The target is a type II toxin-antitoxin system HicA family toxin from Bacillota.

Target sequence: MTPKAMVRLLENNGFFIVDQRGSHCKLKNPFTGRQTIVPMQNRDLACGTERVILKQAGIKQVKEKGKTLC

Starting antibody Fv, numbered sequentially along each chain: VH: QVQLQQPGAELVKPGASVRLSCKASGYTFTSKVMYWVRQRPGQGLQSIGGILVNNGEKNFNERFKTKATLTVDKSSSIAYLQLNSLTSEDSAVYYCTRLRVSSNTPRLDYWGQGTLVTVSA VL: DIQMTQTTSSLSASLGDRVTISCRASQDINKQINWYQQKPDGTVKLLIYYASKLASGVSSRFSGSGSGTDYSLTIKNLEQEDIATYFCQQSKTVNLTFGGGTKLEIK

A model of the two together, with the target as the first chain:
């Protein structure tokens, strides 16, 4: 998925942008204390990067099932 | 017109458990956090913890981690607080309240009327 | 945990007065403080958030101020309906903590 789509997904799950410097966007969930960083690049996030972001956010990726995106 | 409806009172025996309900209406229940606060007689407000309704993720004040269990029924828009192994020290008013998650300051923007729990032989 | 201290447990004031309720945090909370009113019947409502922002539907007679560790709630033109206990609460950490409360009475 794109970086912008990842940020939107995080915002729908209680995360807020707390800092955006250069090519990175830091988000924090004030209820859980979780935080993650989204690289704001002009291309889709690598599968490994998506997995790390979703893990740090506590979000299960497979709910769309088999989108094969990781 | 956000409303959080709680039963007025519960009378329970020492050693028992009780499950307190909080019926939410007037907003999208699954998009918010339901939080719980205790007030013992003559004392101030004490955080118990909350549940992120969407995914069930919980956060507890440390002293309540084993005393309390938080659950939700998404289809009926009801949040539950279960208190275990009740003693007279658990006699208090228990509020449900909605935590508005915010980048500035999360805040408890709507409150139930509270349930008075009395633990008595 | 961040400890919130309201050193004044009760206040007496007259109708029409201006009163100020203080709250001190055990560390810098960067204005991440809220204020609540609890009426004698147990009804609780949010008054002020982010130190100074007025919650929806709350009278402009209420105001909040402060920074760092020191914060206050001010009520001007005191009315009978302001009889209540006022609590501060920090949201800097995920473990929300309240001050001990300040009971306001009208003499």
């Amino acid at each position: 998925m794109t970086p912008k789509a990842m940020v939107r997904l995080l915002e729908n799950n209680g995360f807020f942008i707390v800092d955006q410097r250069g090519s990175h966007c830091k988000l924090k969930n004030p209820f859980t204390g979780r935080q993650t960083i989204v690289p704001m690049q002009n291309r889709d996030l690598a599968c490994g990067t998506e997995r790390v972001i979703l893990k740090q956010a506590g979000i299960k990726q497979v709910k769309e099932k088999g989108k094969t995106l990781c | 017109q956000v409303q959080l409806q709680q039963p007025g009172a519960e009378l329970v025996k020492p050693g028992a458990s009780v499950r307190l309900s909080c019926k939410a209406s007037g907003y999208t229940f699954t998009s918010k956090v339901m939080y719980w606060v205790r007030q013992r007689p003559g004392q101030g407000l004490q955080s118990i913890g909350g549940i992120l309704v969407n995914n069930g993720e919980k956060n507890f004040n440390e002293r309540f981690k084993t005393k309390a269990t938080l659950t939700v029924d998404k289809s009926s828009s009801i949040a539950y607080l279960q208190l275990n192994s009740l003693t007279s020290e658990d006699s208090a008013v228990y509020y449900c309240t909605r935590l508005r998650v915010s980048s500035n300051t999360p805040r408890l923007d709507y409150w139930g009327q509270g349930t008075l729990v009395t633990v008595s032989a | 945990d961040i400890q919130m201290t309201q050193t004044t447990s009760s206040l007496s004031a007259s109708l029409g007065d201006r009163v100020t309720i203080s709250c001190r945090a055990s560390q810098d909370i960067n204005k991440q403080i809220n204020w609540y009113q609890q009426k004698p019947d147990g009804t609780v409502k949010l008054l002020i958030y982010y130190a100074s922002k007025l919650a929806s539907g709350v009278s402009s007679r209420f105001s909040g101020s402060g920074s760092g560790t020191d914060y206050s709630l001010t009520i001007k033109n005191l009315e009978q309906e302001d009889i209540a206990t006022y609590f501060c609460q920090q949201s800097k950490t995920v473990n929300l903590t309240f001050g001990g409360g300040t009971k306001l009475e009208i003499k």

Every structure and effect reported here rests on a computed prediction of the interface, not on measurement.

## Design 1

The heavy-chain replacements are L52I in CDR-H2 and S102T, S103P and P106L in CDR-H3. The starting Fv, which is the first reference, has no reliable pose from which to read contacts. The design ranks about the same. Its placement is also uncertain, and no replacement is kept.

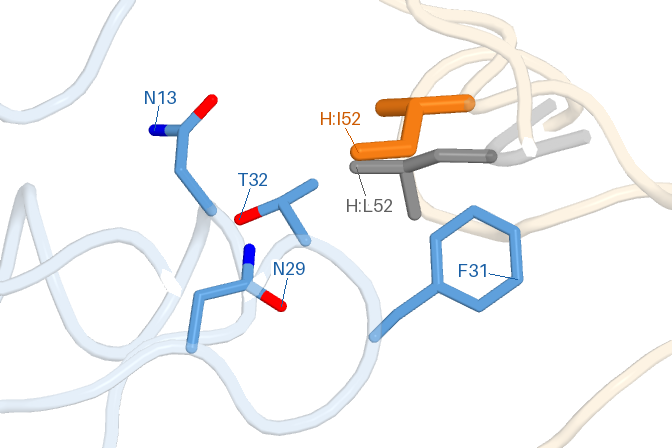
Heavy-chain L52I is shown with the old side chain in gray, the new in orange, and target Asn13, Asn29, Phe31 and Thr32 in blue. Each close-up shows one of several predicted models, with close polar atoms joined by dashes; the description keeps to bonds found in a majority of the models.

## Design 2

Heavy-chain K32H and T105S join light-chain N30S, again with no dependable prior contacts. Predicted affinity is higher, and this becomes the reference. The Fv now adopts a defined pose, but none of the new residues touches the target consistently, so contacts do not explain the gain.

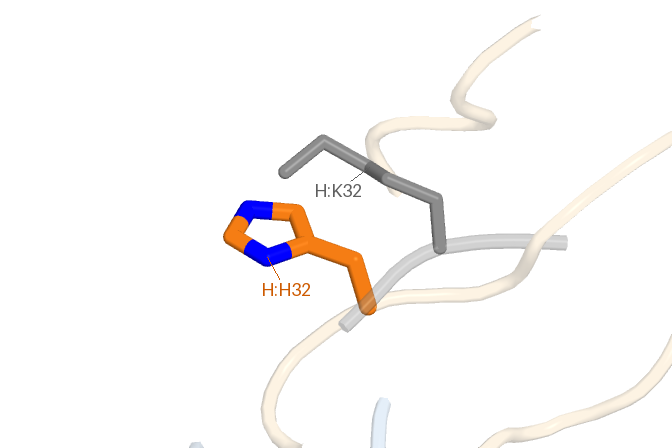
Heavy-chain K32H is shown, with no target residue near enough to draw.

## Design 3

Heavy-chain N54V replaces a CDR-H2 residue that hydrogen-bonds to target Asn13, and heavy-chain S103P replaces one that grazes target Phe16. The design ranks higher, and both replacements carry forward. Val54 rests against Asn13, and Pro103 against Phe16. Added nonpolar contact may outweigh the lost hydrogen bond, although neither replacement is tested alone.

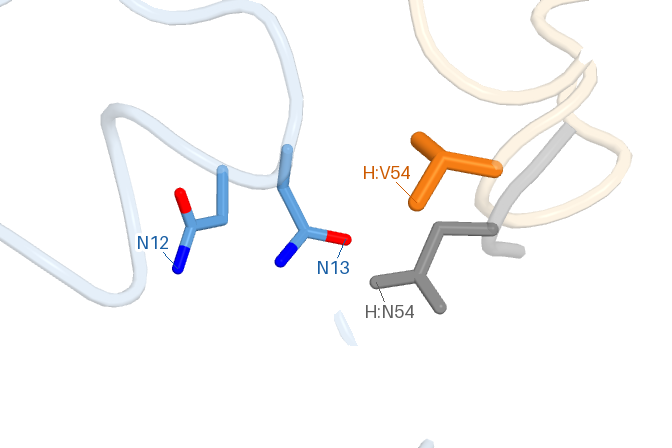
Heavy-chain N54V appears beside target Asn12 and Asn13.

## Design 4

Heavy-chain Y35W and V54K alter residues lying against target Phe31 and Asn13, respectively. Predicted affinity is far lower, so the reference stands. No reliable pose remains. The larger tryptophan may crowd Phe31, or the long, charged lysine may fit poorly beside Asn13.

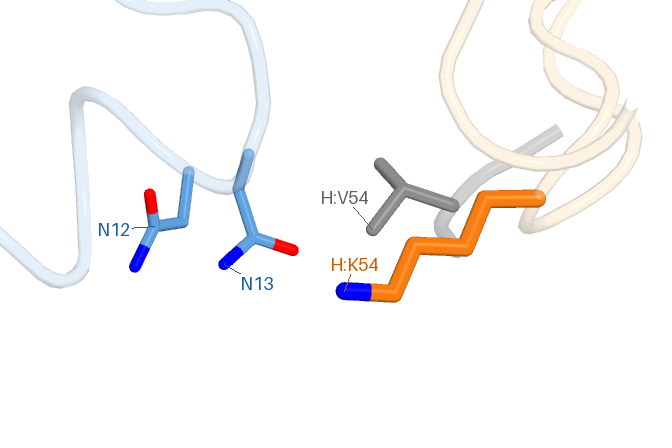
Heavy-chain V54K appears beside target Asn12 and Asn13.

## Design 5

This design combines heavy-chain E57F, N59V and S102K with light-chain V94S. Heavy-chain Glu57 contacts target Thr32 and forms a salt bridge with Arg34. Heavy-chain Asn59 lies against target Phe31 and hydrogen-bonds to its backbone, while heavy-chain Ser102 brushes target Phe16 and Pro30. Light-chain Val94 also meets Phe31.

The design ranks far lower and cannot be placed with confidence. Removing the salt bridge and hydrogen bond together is a plausible cause, but the other replacements may contribute.

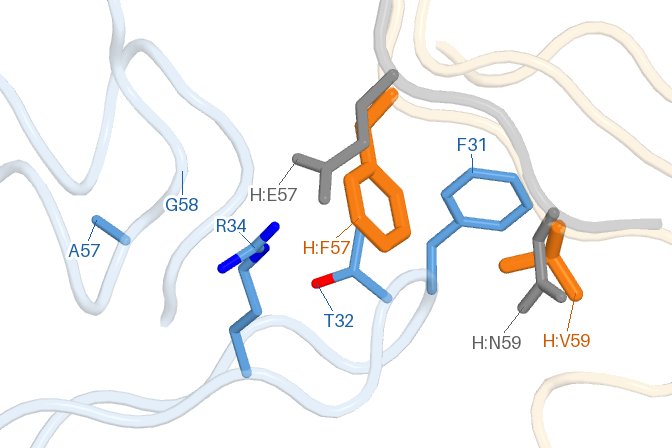
Heavy-chain E57F and N59V are overlaid on the reference pose with target Phe31, Thr32, Arg34, Ala57 and Gly58.

## Design 6

Heavy-chain I51E and L52S and light-chain V94M all lie near target Phe31, which Leu52 and Val94 press against and Ile51 only skims. Predicted affinity is much lower. With no dependable pose, the reason is tentative: polar residues in CDR-H2 may deprive the aromatic ring of hydrophobic cover.

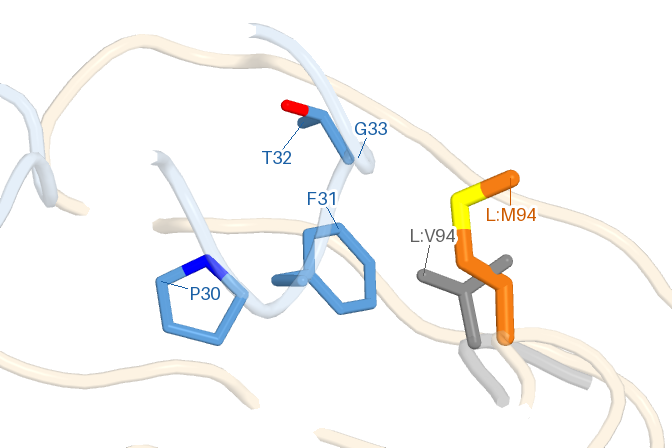
Light-chain V94M is overlaid on the reference pose with target Pro30, Phe31, Thr32 and Gly33.

## Design 7

Heavy-chain V33I and G56E accompany light-chain V94T and L96F. Both valines contact target Phe31, whereas Gly56 and Leu96 have no consistent target partner. This combination ranks lower and is dropped. Heavy-chain Ile33 and light-chain Thr94 still meet Phe31, and the other two remain unengaged. The contacts therefore leave the decline unexplained, though extra bulk or a hydroxyl beside the ring may matter.

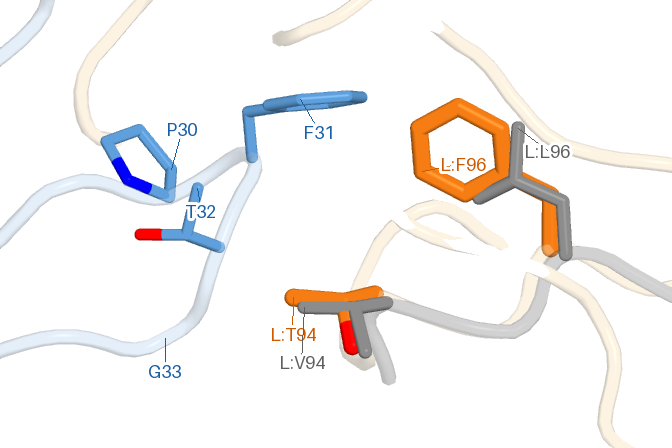
Light-chain V94T and L96F are drawn with target Pro30, Phe31, Thr32 and Gly33.

## Design 8

The heavy-chain replacements are G50S and V101W. Gly50 lightly touches target Phe31, and Val101 sits against target Phe16 and Pro30. The result ranks far below the reference and has no trustworthy pose. Both replacements add volume near the target, so crowding is a reasonable inference.

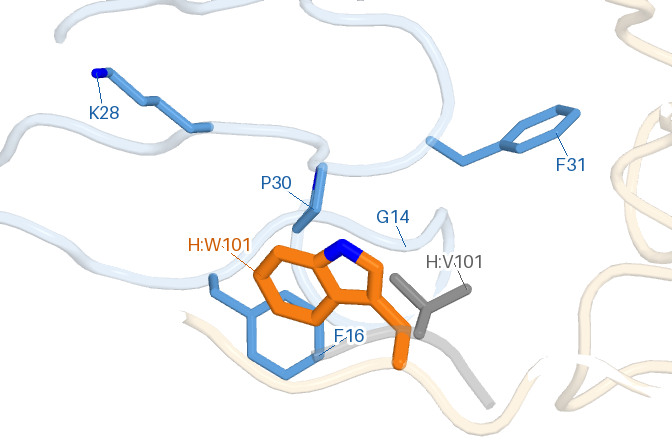
Heavy-chain V101W is overlaid on the reference pose with target Gly14, Phe16, Lys28, Pro30 and Phe31.

## Design 9

Heavy-chain V33P changes a CDR-H1 contact with target Phe31, and heavy-chain V101L changes a CDR-H3 contact with target Phe16 and Pro30. Predicted affinity is far higher, making this the reference. Pro33 stays against Phe31, while Leu101 keeps valine's partners and also reaches target Gly14 and Phe31. In this pose, the longer aliphatic side chain probably fills the hydrophobic patch better, though proline may share the credit.

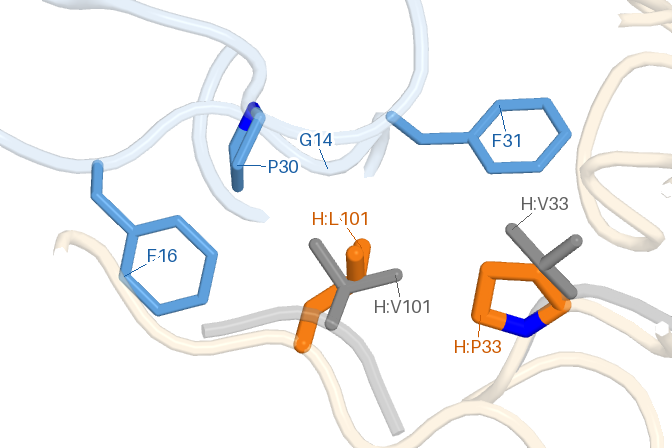
Heavy-chain V101L and V33P are drawn with target Gly14, Phe16, Pro30 and Phe31.

## Design 10

Heavy-chain L101V, S102V and P103V come with light-chain V94P. Leu101 spans target Gly14, Phe16, Pro30 and Phe31. Within that patch, Ser102 brushes Phe16 and Pro30, Pro103 meets Phe16, and Val94 meets Phe31. The design ranks lower and is not kept.

The pose shifts, with heavy-chain Val102 and Val103 making backbone hydrogen bonds to target Lys28, and Val103 reaching target Val18. Heavy-chain Pro33 moves from Phe31 to Phe16, and heavy-chain Leu52 gains Gly14 and Phe16. However, Val101 keeps only Phe16 and Pro30, and heavy-chain Val54 and Glu57 leave target Asn13 and Thr32. These losses apparently outweigh the gains.

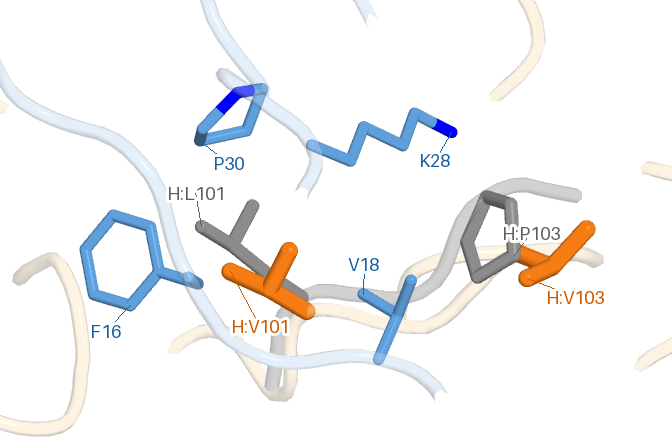
Heavy-chain L101V and P103V are shown with target Phe16, Val18, Lys28 and Pro30, with the old binder overlaid on the new pose.

## Design 11

Heavy-chain L101V is paired with heavy-chain N104E. Leu101 covers target Gly14, Phe16, Pro30 and Phe31, while Asn104 makes no stable contact. Predicted affinity is far lower. Val101 reaches only Phe16 and Pro30, and Glu104 finds no partner. Shortening residue 101 without compensating contacts probably hurts, although the added charge cannot be excluded.

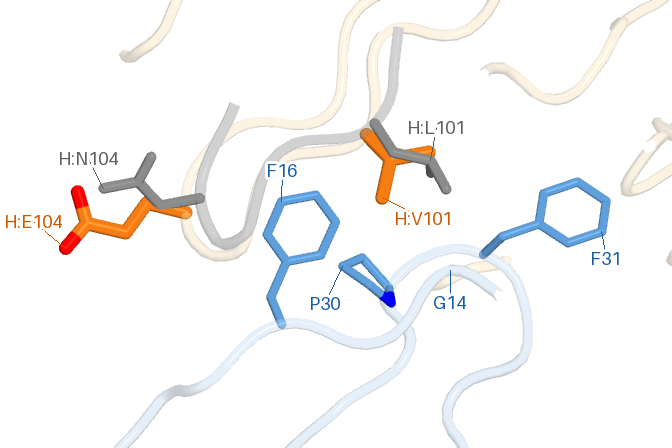
Heavy-chain L101V and N104E appear with target Gly14, Phe16, Pro30 and Phe31.

## Design 12

Heavy-chain L52I alters a contact with target Phe31, and light-chain K53S alters a CDR-L2 residue with no steady partner. The pair ranks much lower. Ile52 still meets Phe31 and Ser53 stays unengaged, but heavy-chain Leu101 loses target Pro30. Isoleucine branches closer to the backbone than leucine, which may disturb how Leu101 sits on the same patch.

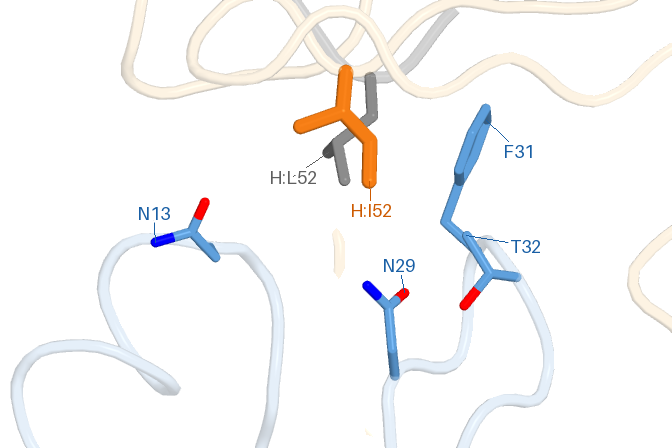
Heavy-chain L52I is drawn with target Asn13, Asn29, Phe31 and Thr32.

## Design 13

Heavy-chain P33S and I51Y replace a residue resting on target Phe31 and one just grazing it, respectively. Predicted affinity is lower. Both contacts persist, heavy-chain Asn55 gains a hydrogen bond to target Asn13, and light-chain Val94 reaches target Thr32. Heavy-chain Leu99, however, loses Phe31, suggesting that enclosing this ring matters more than adding contacts with polar neighbours.

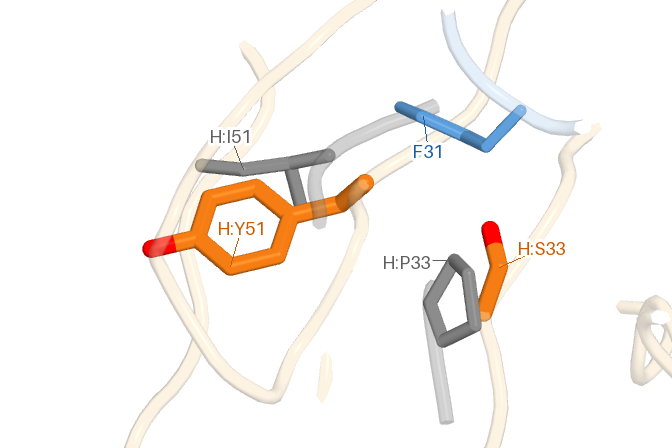
Heavy-chain P33S and I51Y are shown with target Phe31.

## Design 14

The heavy chain receives P33T, V54L and P106L. Pro33 contacts target Phe31, Val54 contacts target Asn13, and Pro106 skims target Pro30. The design ranks far lower. Thr33 retains Phe31, Leu54 adds target Asn12, and Leu106 settles on Pro30 as heavy-chain Leu101 loses it. Leu106 and Leu101 may compete for that surface, and losing the rigidity of Pro33 may also be costly.

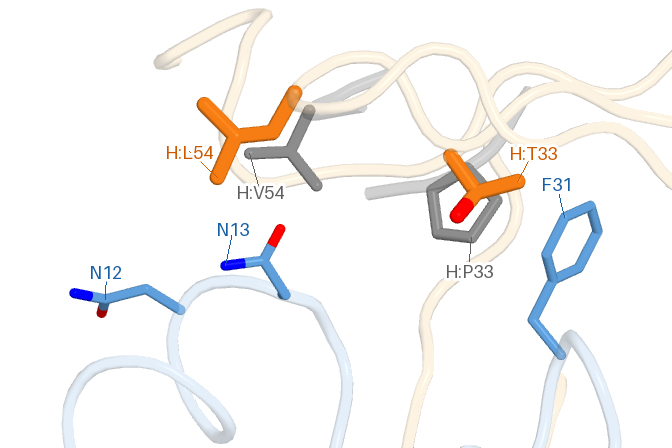
Heavy-chain V54L and P33T appear with target Asn12, Asn13 and Phe31.

## Design 15

Heavy-chain L52I and light-chain V94T each change a residue touching target Phe31. Predicted affinity falls far below that of the reference. Ile52 adds target Asn13 and Gly14, Thr94 moves from Phe31 to target Pro30, and heavy-chain Leu101 loses Pro30. As in design 12, Ile52 seems poorly matched with Leu101, although threonine may contribute.

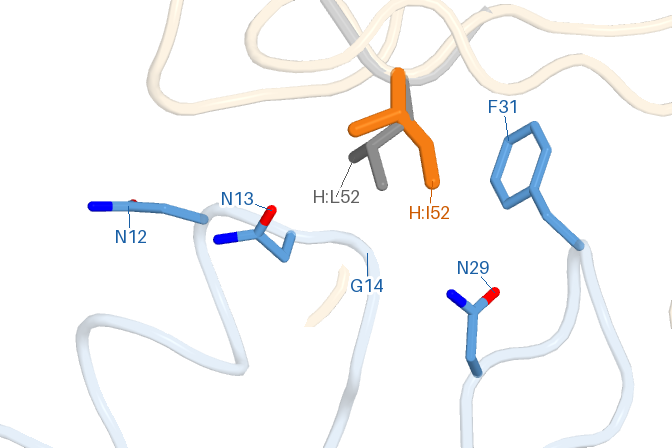
Heavy-chain L52I is shown with target Asn12, Asn13, Gly14, Asn29 and Phe31, with the old binder overlaid on the new pose.

## Design 16

Heavy-chain P33I, G50L and L101D are made together. Pro33 lies against target Phe31, Gly50 brushes it, and Leu101 covers it along with target Gly14, Phe16 and Pro30. This design ranks much lower, and its placement is unreliable. Burying aspartate against nonpolar rings is likely unfavorable, and the other replacements may crowd Phe31.

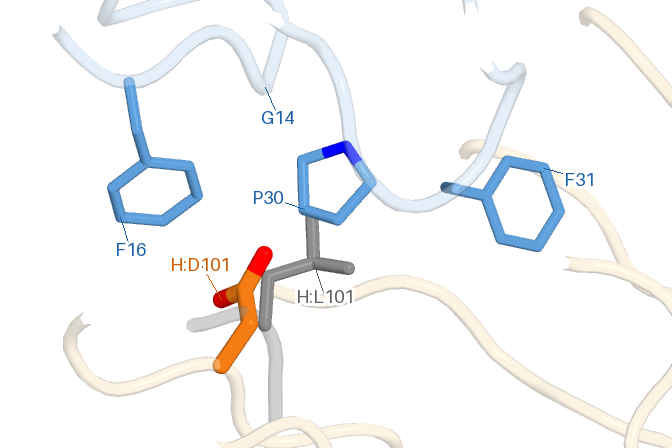
Heavy-chain L101D is overlaid on the reference pose with target Gly14, Phe16, Pro30 and Phe31.

## Design 17

The heavy-chain replacements are L52I, L101V, P103A and P106L. In the reference, still design 9, Leu101 spans target Gly14, Phe16, Pro30 and Phe31. Leu52 also meets Phe31, Pro103 meets Phe16, and Pro106 grazes Pro30. Predicted affinity is higher, and all four replacements are kept.

The pose shifts so that Ile52 covers the patch formerly held by Leu101. Val101 contacts target Phe16, Lys28 and Pro30, and Leu106 rests on Pro30. Ala103 touches target Val18 and makes a backbone hydrogen bond to Lys28. Heavy-chain Pro33 moves to Phe16, heavy-chain Val54 leaves target Asn13, and heavy-chain Glu57 trades target Thr32 for a hydrogen bond to Asn29. L52I, L101V and P106L each appear in lower-ranking designs, so they probably depend on one another here, with the smaller Val101 leaving room for Ile52 and Leu106.

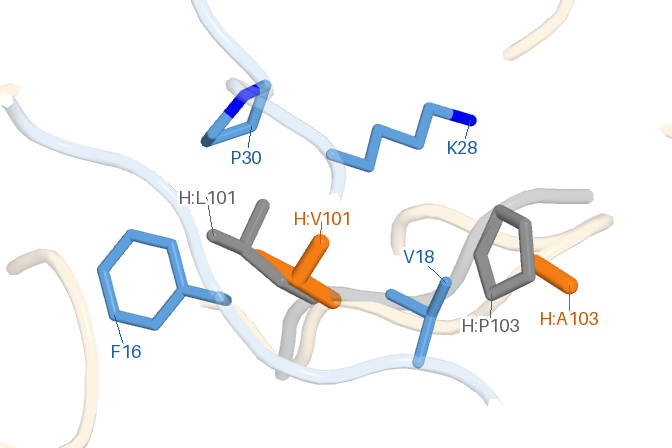
Heavy-chain L101V and P103A are shown with target Phe16, Val18, Lys28 and Pro30, with the old binder overlaid on the new pose.

## Final design and target preferences

Design 17 is the best overall, ranking far above the start with a confidently predicted interface. It carries heavy-chain K32H, V33P, L52I, N54V, S103A, T105S and P106L, plus light-chain N30S.

Final sequence: VH: QVQLQQPGAELVKPGASVRLSCKASGYTFTSHPMYWVRQRPGQGLQSIGGIIVVNGEKNFNERFKTKATLTVDKSSSIAYLQLNSLTSEDSAVYYCTRLRVSANSLRLDYWGQGTLVTVSA VL: DIQMTQTTSSLSASLGDRVTISCRASQDISKQINWYQQKPDGTVKLLIYYASKLASGVSSRFSGSGSGTDYSLTIKNLEQEDIATYFCQQSKTVNLTFGGGTKLEIK

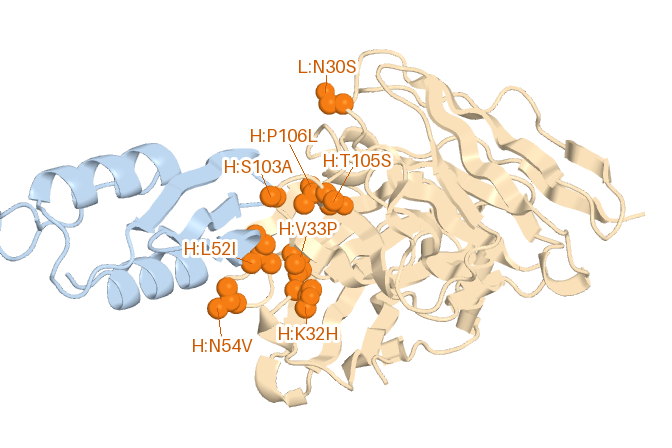
The final complex shows the target in pale blue, the binder in pale orange, and side chains that differ from the start as orange spheres.

The predictions favor close nonpolar cover of target Phe16, Pro30 and Phe31. Heavy-chain positions 52, 101 and 106 supply it best as a matched aliphatic set of isoleucine, valine and leucine, supported by heavy-chain Pro33 on Phe16 and by heavy-chain Asn59 and light-chain Val94 on Phe31. At the rim, they favor heavy-chain Val54 against target Asn12, heavy-chain Glu57 hydrogen-bonded to target Asn29, and a small heavy-chain Ala103 whose backbone reaches target Lys28.

They disfavor charged or polar replacements of the hydrophobic contacts, added bulk at heavy-chain positions 35 and 50, tryptophan at heavy-chain 101, and heavy-chain Leu101 combined with Ile52 or Leu106. Because every design changes several residues, these preferences are firmer for combinations than for single positions.